The target is the response regulatory domain of ethylene receptor 2 from Oryza sativa subsp. japonica.

Target sequence: QVILVDSDDTNRAVTHKLLEKLGCLVLSVTSGIQCINSFASAESSFQLVVLDLTMRTMDGFDVALAIRKFRGNCWPPLIVALAASTDDTVRDRCQQAGINGLIQKPVTLAALGDELYRVL

Starting nanobody (VHH), numbered sequentially along the chain: QVQLVESGGGVVQAGGSLRLSCAASGSIDPNGFMAWYRQAPGNVRRLVAAISVKRPNSNYEDSVRGRFTISRDNAENTVSLQMNSLKPEDTAIYYCNVLDLSLGERSRPDSWGQGTQVTVSS

Here is the predicted structure of the unmutated complex.
């Protein structure tokens, strides 16, 4: 099961559909706090978080760091980020936040499938 | 290394207001968040609101958005939670802590304080 975190209604709907096409069971949330609280239950079984890095409230790097405080730096969950840019600065911040994969927006089915295959 | 002491809880009628305060001592990561959590009986502790130490942004759980306001004092060692339009569902022990966003190493809050009880009667 996958959590998709994206505050933009249109982008979230598109990415949700793409993940379903890849065979994922998807829970979509609109905020970092919703995502963080989903891990509060010991019965959480999420193996993957797909995370937009540029959310208007708590940004995606902050969300990734918070998840790692609950679960540690180890899998699960794996975290794959969606970003406007994939330059070295973004890549370094992702590694430091415990983010396992990175996809440049706009998200395509191929890019999403390839990156999920690589990190899984 | 950071000690956080909660205060301001009490018993109020539904529709009432309370203001919780959290006094911090020690060093706080400027890239992190100060946060309020709550724990209702029989439930897990959940994040209610968070405010960036450095940036002017605050975040709220959906059930409290529009009713609760997290703020940080310009004296910078106090965070507050203004709670308006309180409901019986808000009854919980409220805890303050940091979301320490230290890079390069896993970290977690060292300890939780005793919290401050908020009870909302109908």
């Amino acid at each position: 099961q996958v959590i998709l975190v994206d505050s933009d209604d249109t982008n979230r709907a598109v990415t949700h559909k793409l993940l379903e096409k890849l065979g994922c069971l998807v829970l979509s949330v609109t905020s970092g706090i919703q995502c963080i609280n989903s891990f509060a239950s010991a019965e959480s079984s999420f193996q993957l978080v797909v995370l937009d890095l540029t959310m208007r409230t708590m940004d995606g790097f902050d969300v990734a760091l918070a998840i790692r405080k609950f679960r540690g730096n180890c899998w699960p969950p794996l975290i794959v980020a969606l970003a406007a840019s994939t330059d070295d600065t973004v890549r370094d911040r992702c590694q430091q936040a415990g983010i396992n994969g990175l996809i440049q927006k706009p998200v395509t089915l191929a890019a999403l499938g390839d990156e999920l295959y690589r990190v899984l | 290394q950071v000690q956080l002491v909660e205060s301001g809880g009490g018993v109020v009628q539904a529709g009432g207001s309370l203001r919780l305060s959290c006094a911090a001592s020690g060093s706080i990561d400027p890239n992190g968040f100060m946060a309020w959590y709550r724990q209702a009986p029989g439930n897990v502790r959940r994040l209610v609101a968070a405010i960036s130490v450095k940036r002017p942004n605050s975040n709220y759980e959906d059930s409290v958005r529009g009713r609760f306001t997290i703020s940080r004092d310009n004296a910078e060692n106090t965070v507050s939670l203004q709670m308006n339009s309180l409901k019986p569902e808000d009854t919980a022990i409220y805890y303050c802590n940091v979301l320490d966003l230290s890079l390069g190493e896993r970290s977690r809050p060292d300890s939780w304080g005793q919290g401050t009880q908020v009870t909302v009667s109908s």

All structures and binding outcomes here are computational predictions, and none has been measured.

## Variant 1: E105I

For the E105I variant, predicted affinity fell relative to the starting design, which served as the reference. Glu105 in the binder's CDR3 had no steady target contact, and the isoleucine version could not be placed confidently on the target, so the contacts did not explain the drop. The edit was discarded.

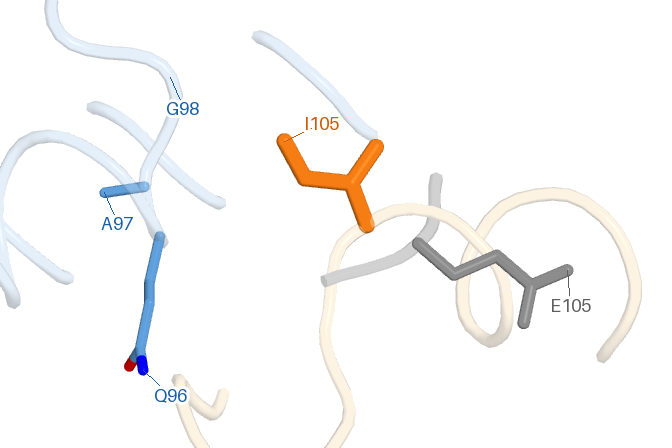
E105I with target Gln96, Ala97 and Gly98; the old side chain is gray, the new one orange and the target residues blue. Dashes in these pictures mark polar contacts in a single prediction; the discussion ignores those that don't recur across predictions.

## Variant 2: D100G and L101V

All told, the D100G/L101V variant was predicted to bind about as well as the reference. In CDR3, Leu101 had packed against target Asp62 and Leu65, whereas the shorter valine only grazed target Phe70. Position 100 stayed marginal as glycine.

The pose shifted: binder Arg46 lost its hydrogen bond to the backbone of target Asn37, while binder Leu99 settled against target Ala66. That gain may have offset the losses. Neither edit was kept.

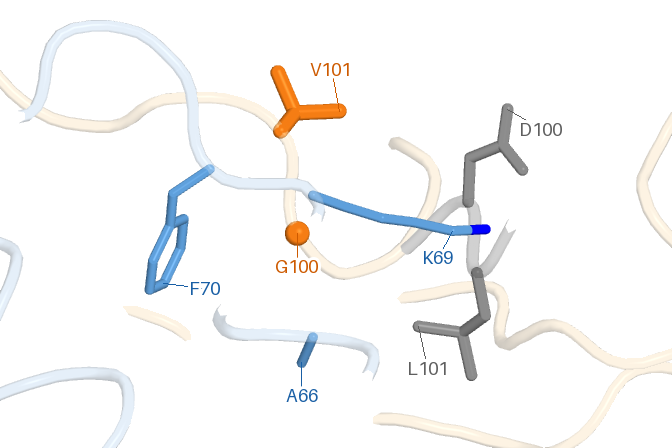
L101V and D100G with target Ala66, Lys69 and Phe70, the old binder laid onto the new pose.

## Variant 3: R55H, L101F, R106A and S107N

With these four edits, the variant was predicted to bind less strongly than the reference. Arg55 in CDR2 had formed a salt bridge with target Asp62, and Leu101 had packed on that residue and target Leu65. CDR3's Arg106 and Ser107 had only brushed the target around Lys69.

A mostly neutral histidine is a poor substitute in a salt bridge, and phenylalanine needs more room than leucine, but without a reliable pose no single edit could be blamed. All were dropped.

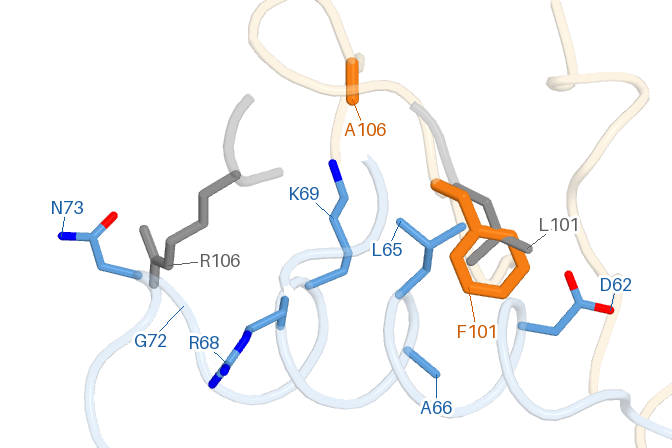
L101F and R106A with target Asp62, Leu65, Ala66, Arg68, Lys69, Gly72 and Asn73.

## Variant 4: D100H and L103N

For the D100H/L103N variant, computed affinity fell. In CDR3, Asp100 had lightly touched target Lys69, and Leu103 had rested against target Leu65 and Gln96. The variant gave no dependable pose. Removing a negative charge near a lysine or making a packing residue polar could each have hurt. The reference stayed as it was.

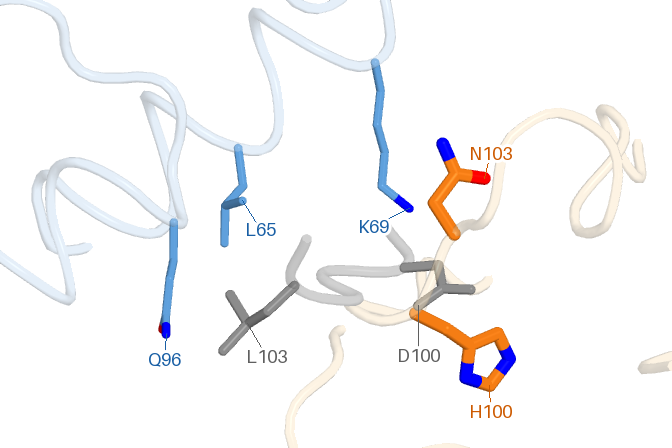
D100H and L103N with target Leu65, Lys69 and Gln96, the variant laid onto the earlier design's pose.

## Variant 5: R55K

Overall, the R55K variant was modelled as binding much like the reference. Lysine preserved the salt bridge from CDR2 to target Asp62, suggesting that either positive side chain could serve. Framework Glu61 stopped packing against target Ile33, at no evident cost. The edit was not carried forward.

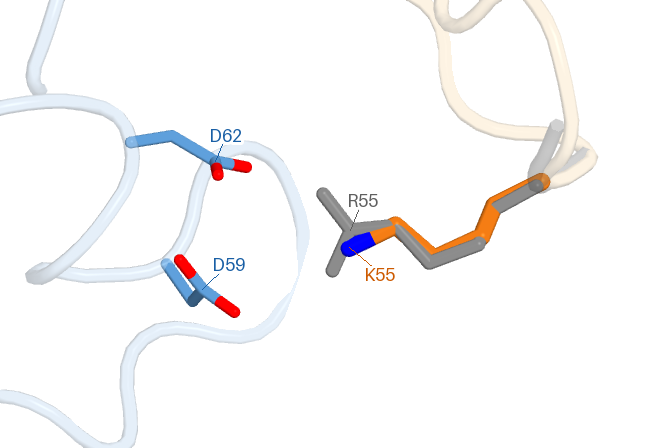
R55K with target Asp59 and Asp62.

## Variant 6: N57S, S58Q, S102M and S107Y

This variant was expected to bind about as strongly as the reference. In CDR2, Asn57 had hydrogen-bonded to the backbone of target Thr57, and serine bonded to target Asp62 instead. Binder position 58 made no steady contact before or after. In CDR3, the larger Met102 and Tyr107 only skimmed target Phe39 and Phe70, respectively.

The pose moved, and the binder lost both Arg46's hydrogen bond to target Asn37 and Leu101's packing on target Asp62. It looked like an even trade, and none of the edits was kept.

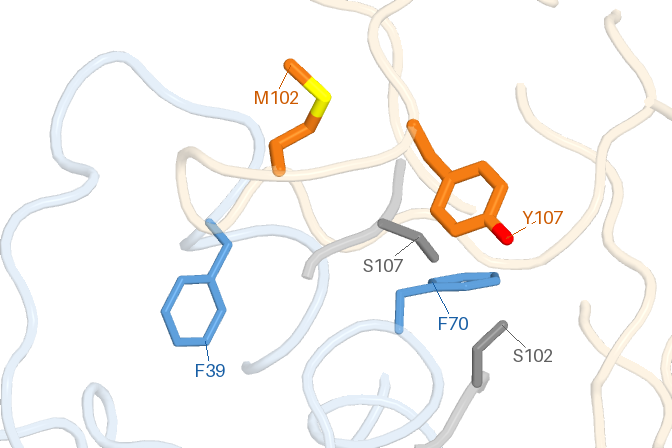
S102M and S107Y with target Phe39 and Phe70, the old binder laid onto the new pose.

## Variant 7: L99K and L101I

For the L99K/L101I variant, predicted affinity fell sharply. CDR3's Leu99 had just reached target Met58 and Lys69, while Leu101 had lain against target Asp62 and Leu65. No convincing pose emerged afterward. The new lysine may have been repelled by target Lys69, or isoleucine, which branches closer to the backbone, may have fitted poorly. Both edits were dropped.

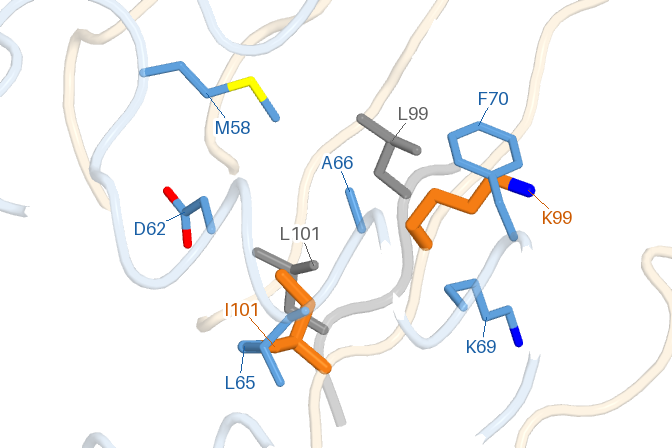
L101I and L99K with target Met58, Asp62, Leu65, Ala66, Lys69 and Phe70.

## Variant 8: S58P

All told, the S58P variant was predicted to bind more strongly. Ser58 in CDR2 had no steady contact, and proline only grazed target Thr57. Binder Asn57 even lost its hydrogen bond to that residue's backbone, so the contacts did not account for the gain. Proline restricts backbone motion and may have favored a suitable CDR2 shape, which glutamine in variant 6 would not have enforced. This variant became the reference.

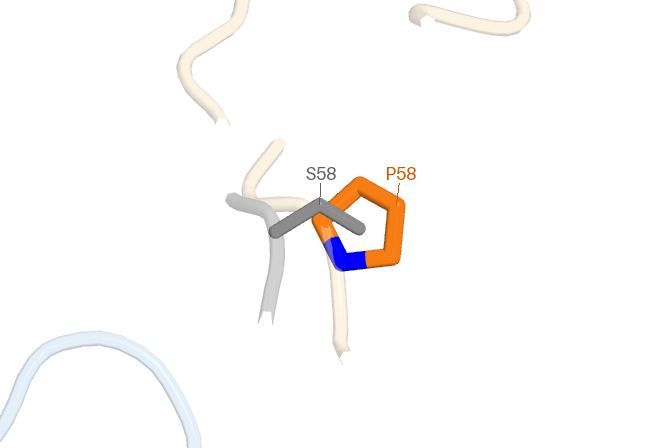
S58P, with no target residue close enough to be drawn.

## Variant 9: F33Y

The F33Y variant was computed to bind about as strongly as the new reference. Phe33 in CDR1 had packed against target Met58 and Asp62. Tyrosine kept that packing and added a hydrogen bond to target Asp62, while binder Arg55 gained contact with target Asp59. A hydroxyl entering an interface gives up bonds to water, which may be why the extra bond brought no clear benefit. The reference was unchanged.

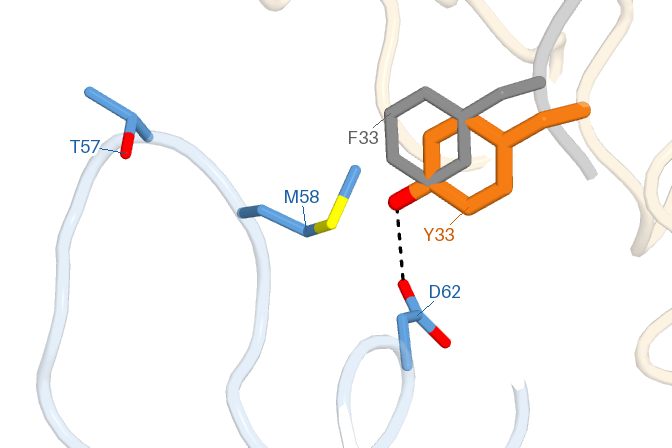
F33Y with target Thr57, Met58 and Asp62.

## Variant 10: F33Y and S52H

For the F33Y/S52H variant, predicted affinity rose. Tyr33 made the same contacts as in variant 9. In CDR2, Ser52 had no steady contact, whereas histidine just reached target Asp62.

Since F33Y alone had been neutral, the comparison pointed to S52H, either by itself or in cooperation with the tyrosine. The larger ring may have filled space beside target Asp62, though so light a contact was a thin explanation. Both edits joined S58P in the reference.

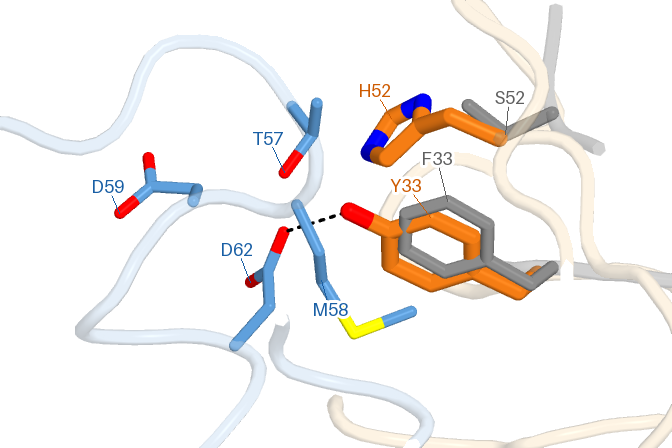
F33Y and S52H with target Thr57, Met58, Asp59 and Asp62.

## Variant 11: V98Y and S107E

On balance, the V98Y/S107E variant showed no clear change in modelled binding. CDR3 position 98 had no steady contact as valine or tyrosine. Ser107 had brushed target Lys69, but glutamate did not engage it despite the opposite charge. The backbone of binder Ser102 gained a hydrogen bond to that lysine, without evident benefit. Neither edit was retained.

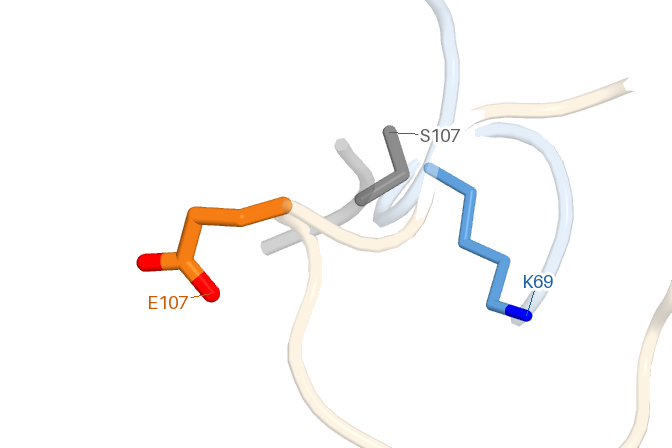
S107E with target Lys69.

## Variant 12: N57T, L99M, G104P and E105I

This variant was predicted to bind more strongly than the reference. None of the four positions had been in steady contact. Now CDR3's Ile105 packed against target Leu65 and Lys69, and Met99 lightly touched target Ala66. Binder Thr57 and Pro104 made no steady contact.

Isoleucine suits a surface formed by a leucine and the hydrocarbon stem of a lysine, yet E105I alone had lowered predicted affinity in variant 1. Its effect therefore seemed to depend on context, perhaps on Pro104 shaping the loop or on the edits already adopted. No single edit could take the credit, and all four entered the reference.

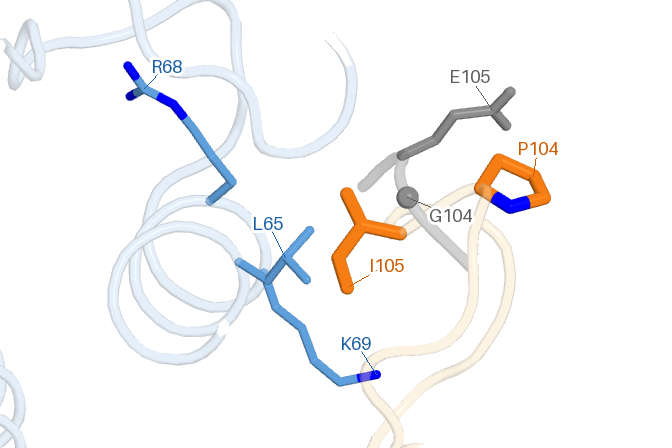
E105I and G104P with target Leu65, Arg68 and Lys69.

## Variant 13: Y33K and L103T

For the Y33K/L103T variant, computed affinity fell steeply. Binder Tyr33 had packed on target Met58 and Asp62 and hydrogen-bonded to the latter, while Leu103 had leaned on target Gln96. The variant could not be positioned reliably. Lysine could in principle pair with the aspartate, but it lacks a ring's broad packing face, and threonine is shorter and more polar than leucine. Either loss may have mattered, and both edits were discarded.

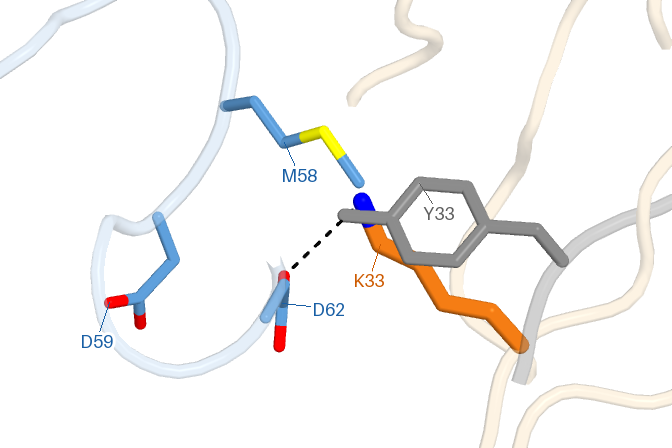
Y33K with target Met58, Asp59 and Asp62.

## Variant 14: D100E and I105V

Taken together, D100E and I105V were predicted to strengthen binding. In CDR3, Glu100 kept the backbone hydrogen bond that Asp100 had by then formed with target Lys69, and Val105 packed against target Leu65 and Lys69 as isoleucine had.

These unchanged contacts did not explain the improvement. The longer acid may have sat more favorably near the lysine, or the smaller valine may have fitted more easily. Both edits were carried into the reference.

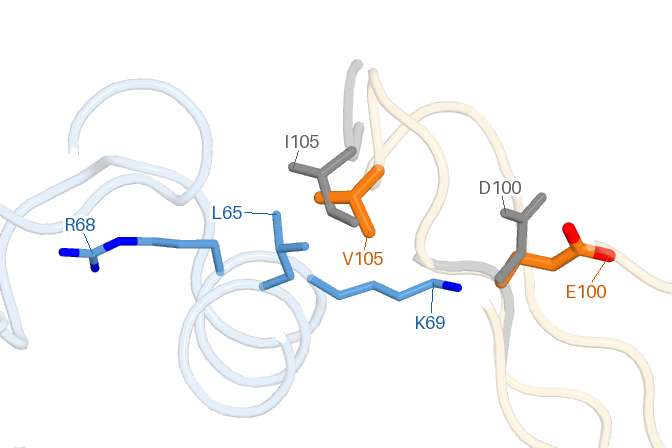
I105V and D100E with target Leu65, Arg68 and Lys69.

## Variant 15: L103G and V105G

The double glycine variant was expected to bind less strongly than the reference. Binder position 103 lost its contact with target Gln96. Position 105 exchanged its packing on target Leu65 and Lys69 for a backbone hydrogen bond to Lys69. That bond apparently could not make up for the missing side chains, and the glycines may also have loosened CDR3. Neither was kept.

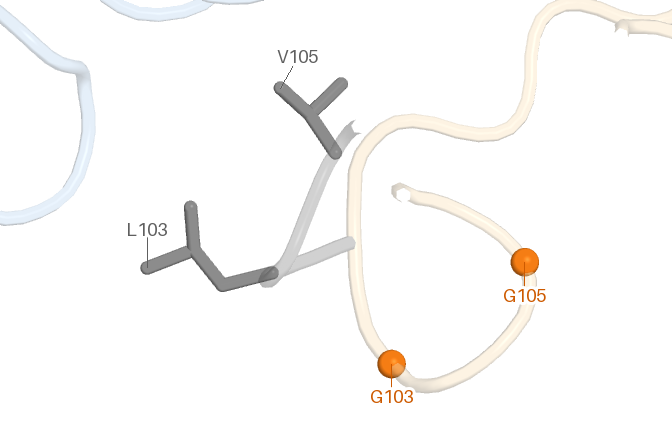
V105G and L103G, the old binder laid onto the new pose, with no target residue close enough to be drawn.

## Variant 16: L101V and L103F

For the L101V/L103F variant, predicted affinity fell far below that of the reference. Both CDR3 positions kept their partners, Val101 against target Asp62 and Leu65 and Phe103 against target Gln96. However, binder Glu100 and Arg108 lost their backbone hydrogen bonds to target Lys69, suggesting that the new shapes had disturbed the loop.

L101V had been tolerated alongside D100G in variant 2, but in a different background and pose, so the blame could not be assigned to L103F alone. Both edits were dropped.

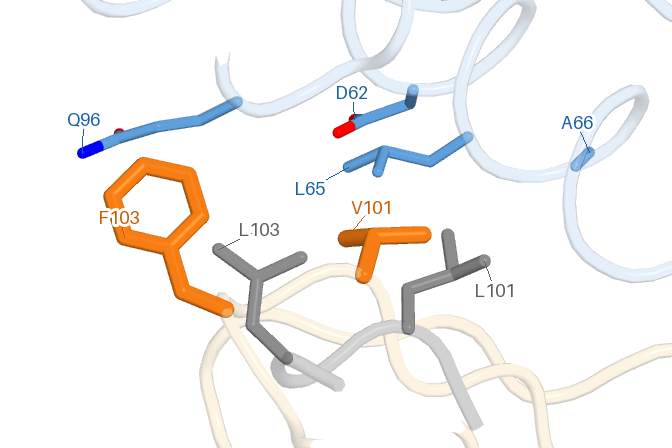
L101V and L103F with target Asp62, Leu65, Ala66 and Gln96.

## The final design

Variant 14 was the best overall, with predicted binding far stronger than at the start and a confidently modelled interface. It carried F33Y, S52H, N57T, S58P, L99M, D100E, G104P and E105V.

Final sequence: QVQLVESGGGVVQAGGSLRLSCAASGSIDPNGYMAWYRQAPGNVRRLVAAIHVKRPTPNYEDSVRGRFTISRDNAENTVSLQMNSLKPEDTAIYYCNVMELSLPVRSRPDSWGQGTQVTVSS

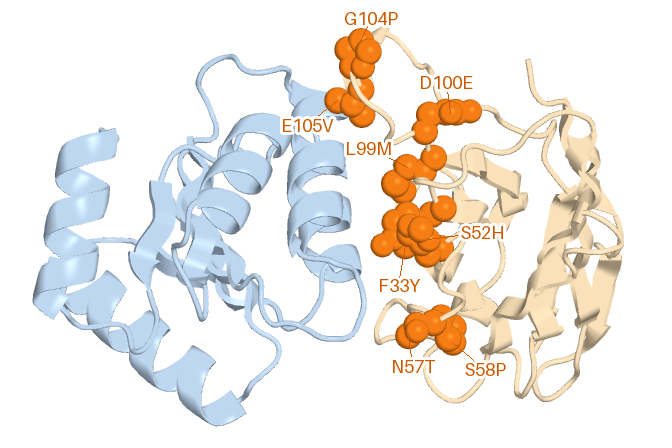
The whole final complex, with the target pale blue, the binder pale orange and the side chains that differ from the start as orange spheres.

## What the predictions favored

The predictions favored an aromatic ring at binder position 33 against target Met58 and Asp62, with His52 and Pro58 in CDR2. In CDR3 they favored aliphatic side chains: Leu101 on target Asp62 and Leu65, Leu103 on target Gln96, and Val105 on target Leu65 and Lys69, in a loop that also carried Met99 and Pro104. Target Lys69 was a focal point, held by backbone hydrogen bonds from binder Glu100 and Arg108 and a salt bridge from Asp110. Next to it, binder Arg106 bonded to the backbone of target Arg68.

Binder Val44, Arg46, Leu47, Asn59, Glu61 and Asp62 supplied the remaining contacts, to the target helix spanning Ile33 to Ala40 and to target Thr57 and Met58. They were never edited, so their preferences remained untested.

The changes to avoid, all seen only in combinations, were lysine at binder position 33 or 99, polar residues or glycine at 103, glycine at 105, and reshaping 101 and 103 together at the expense of the backbone bonds to target Lys69.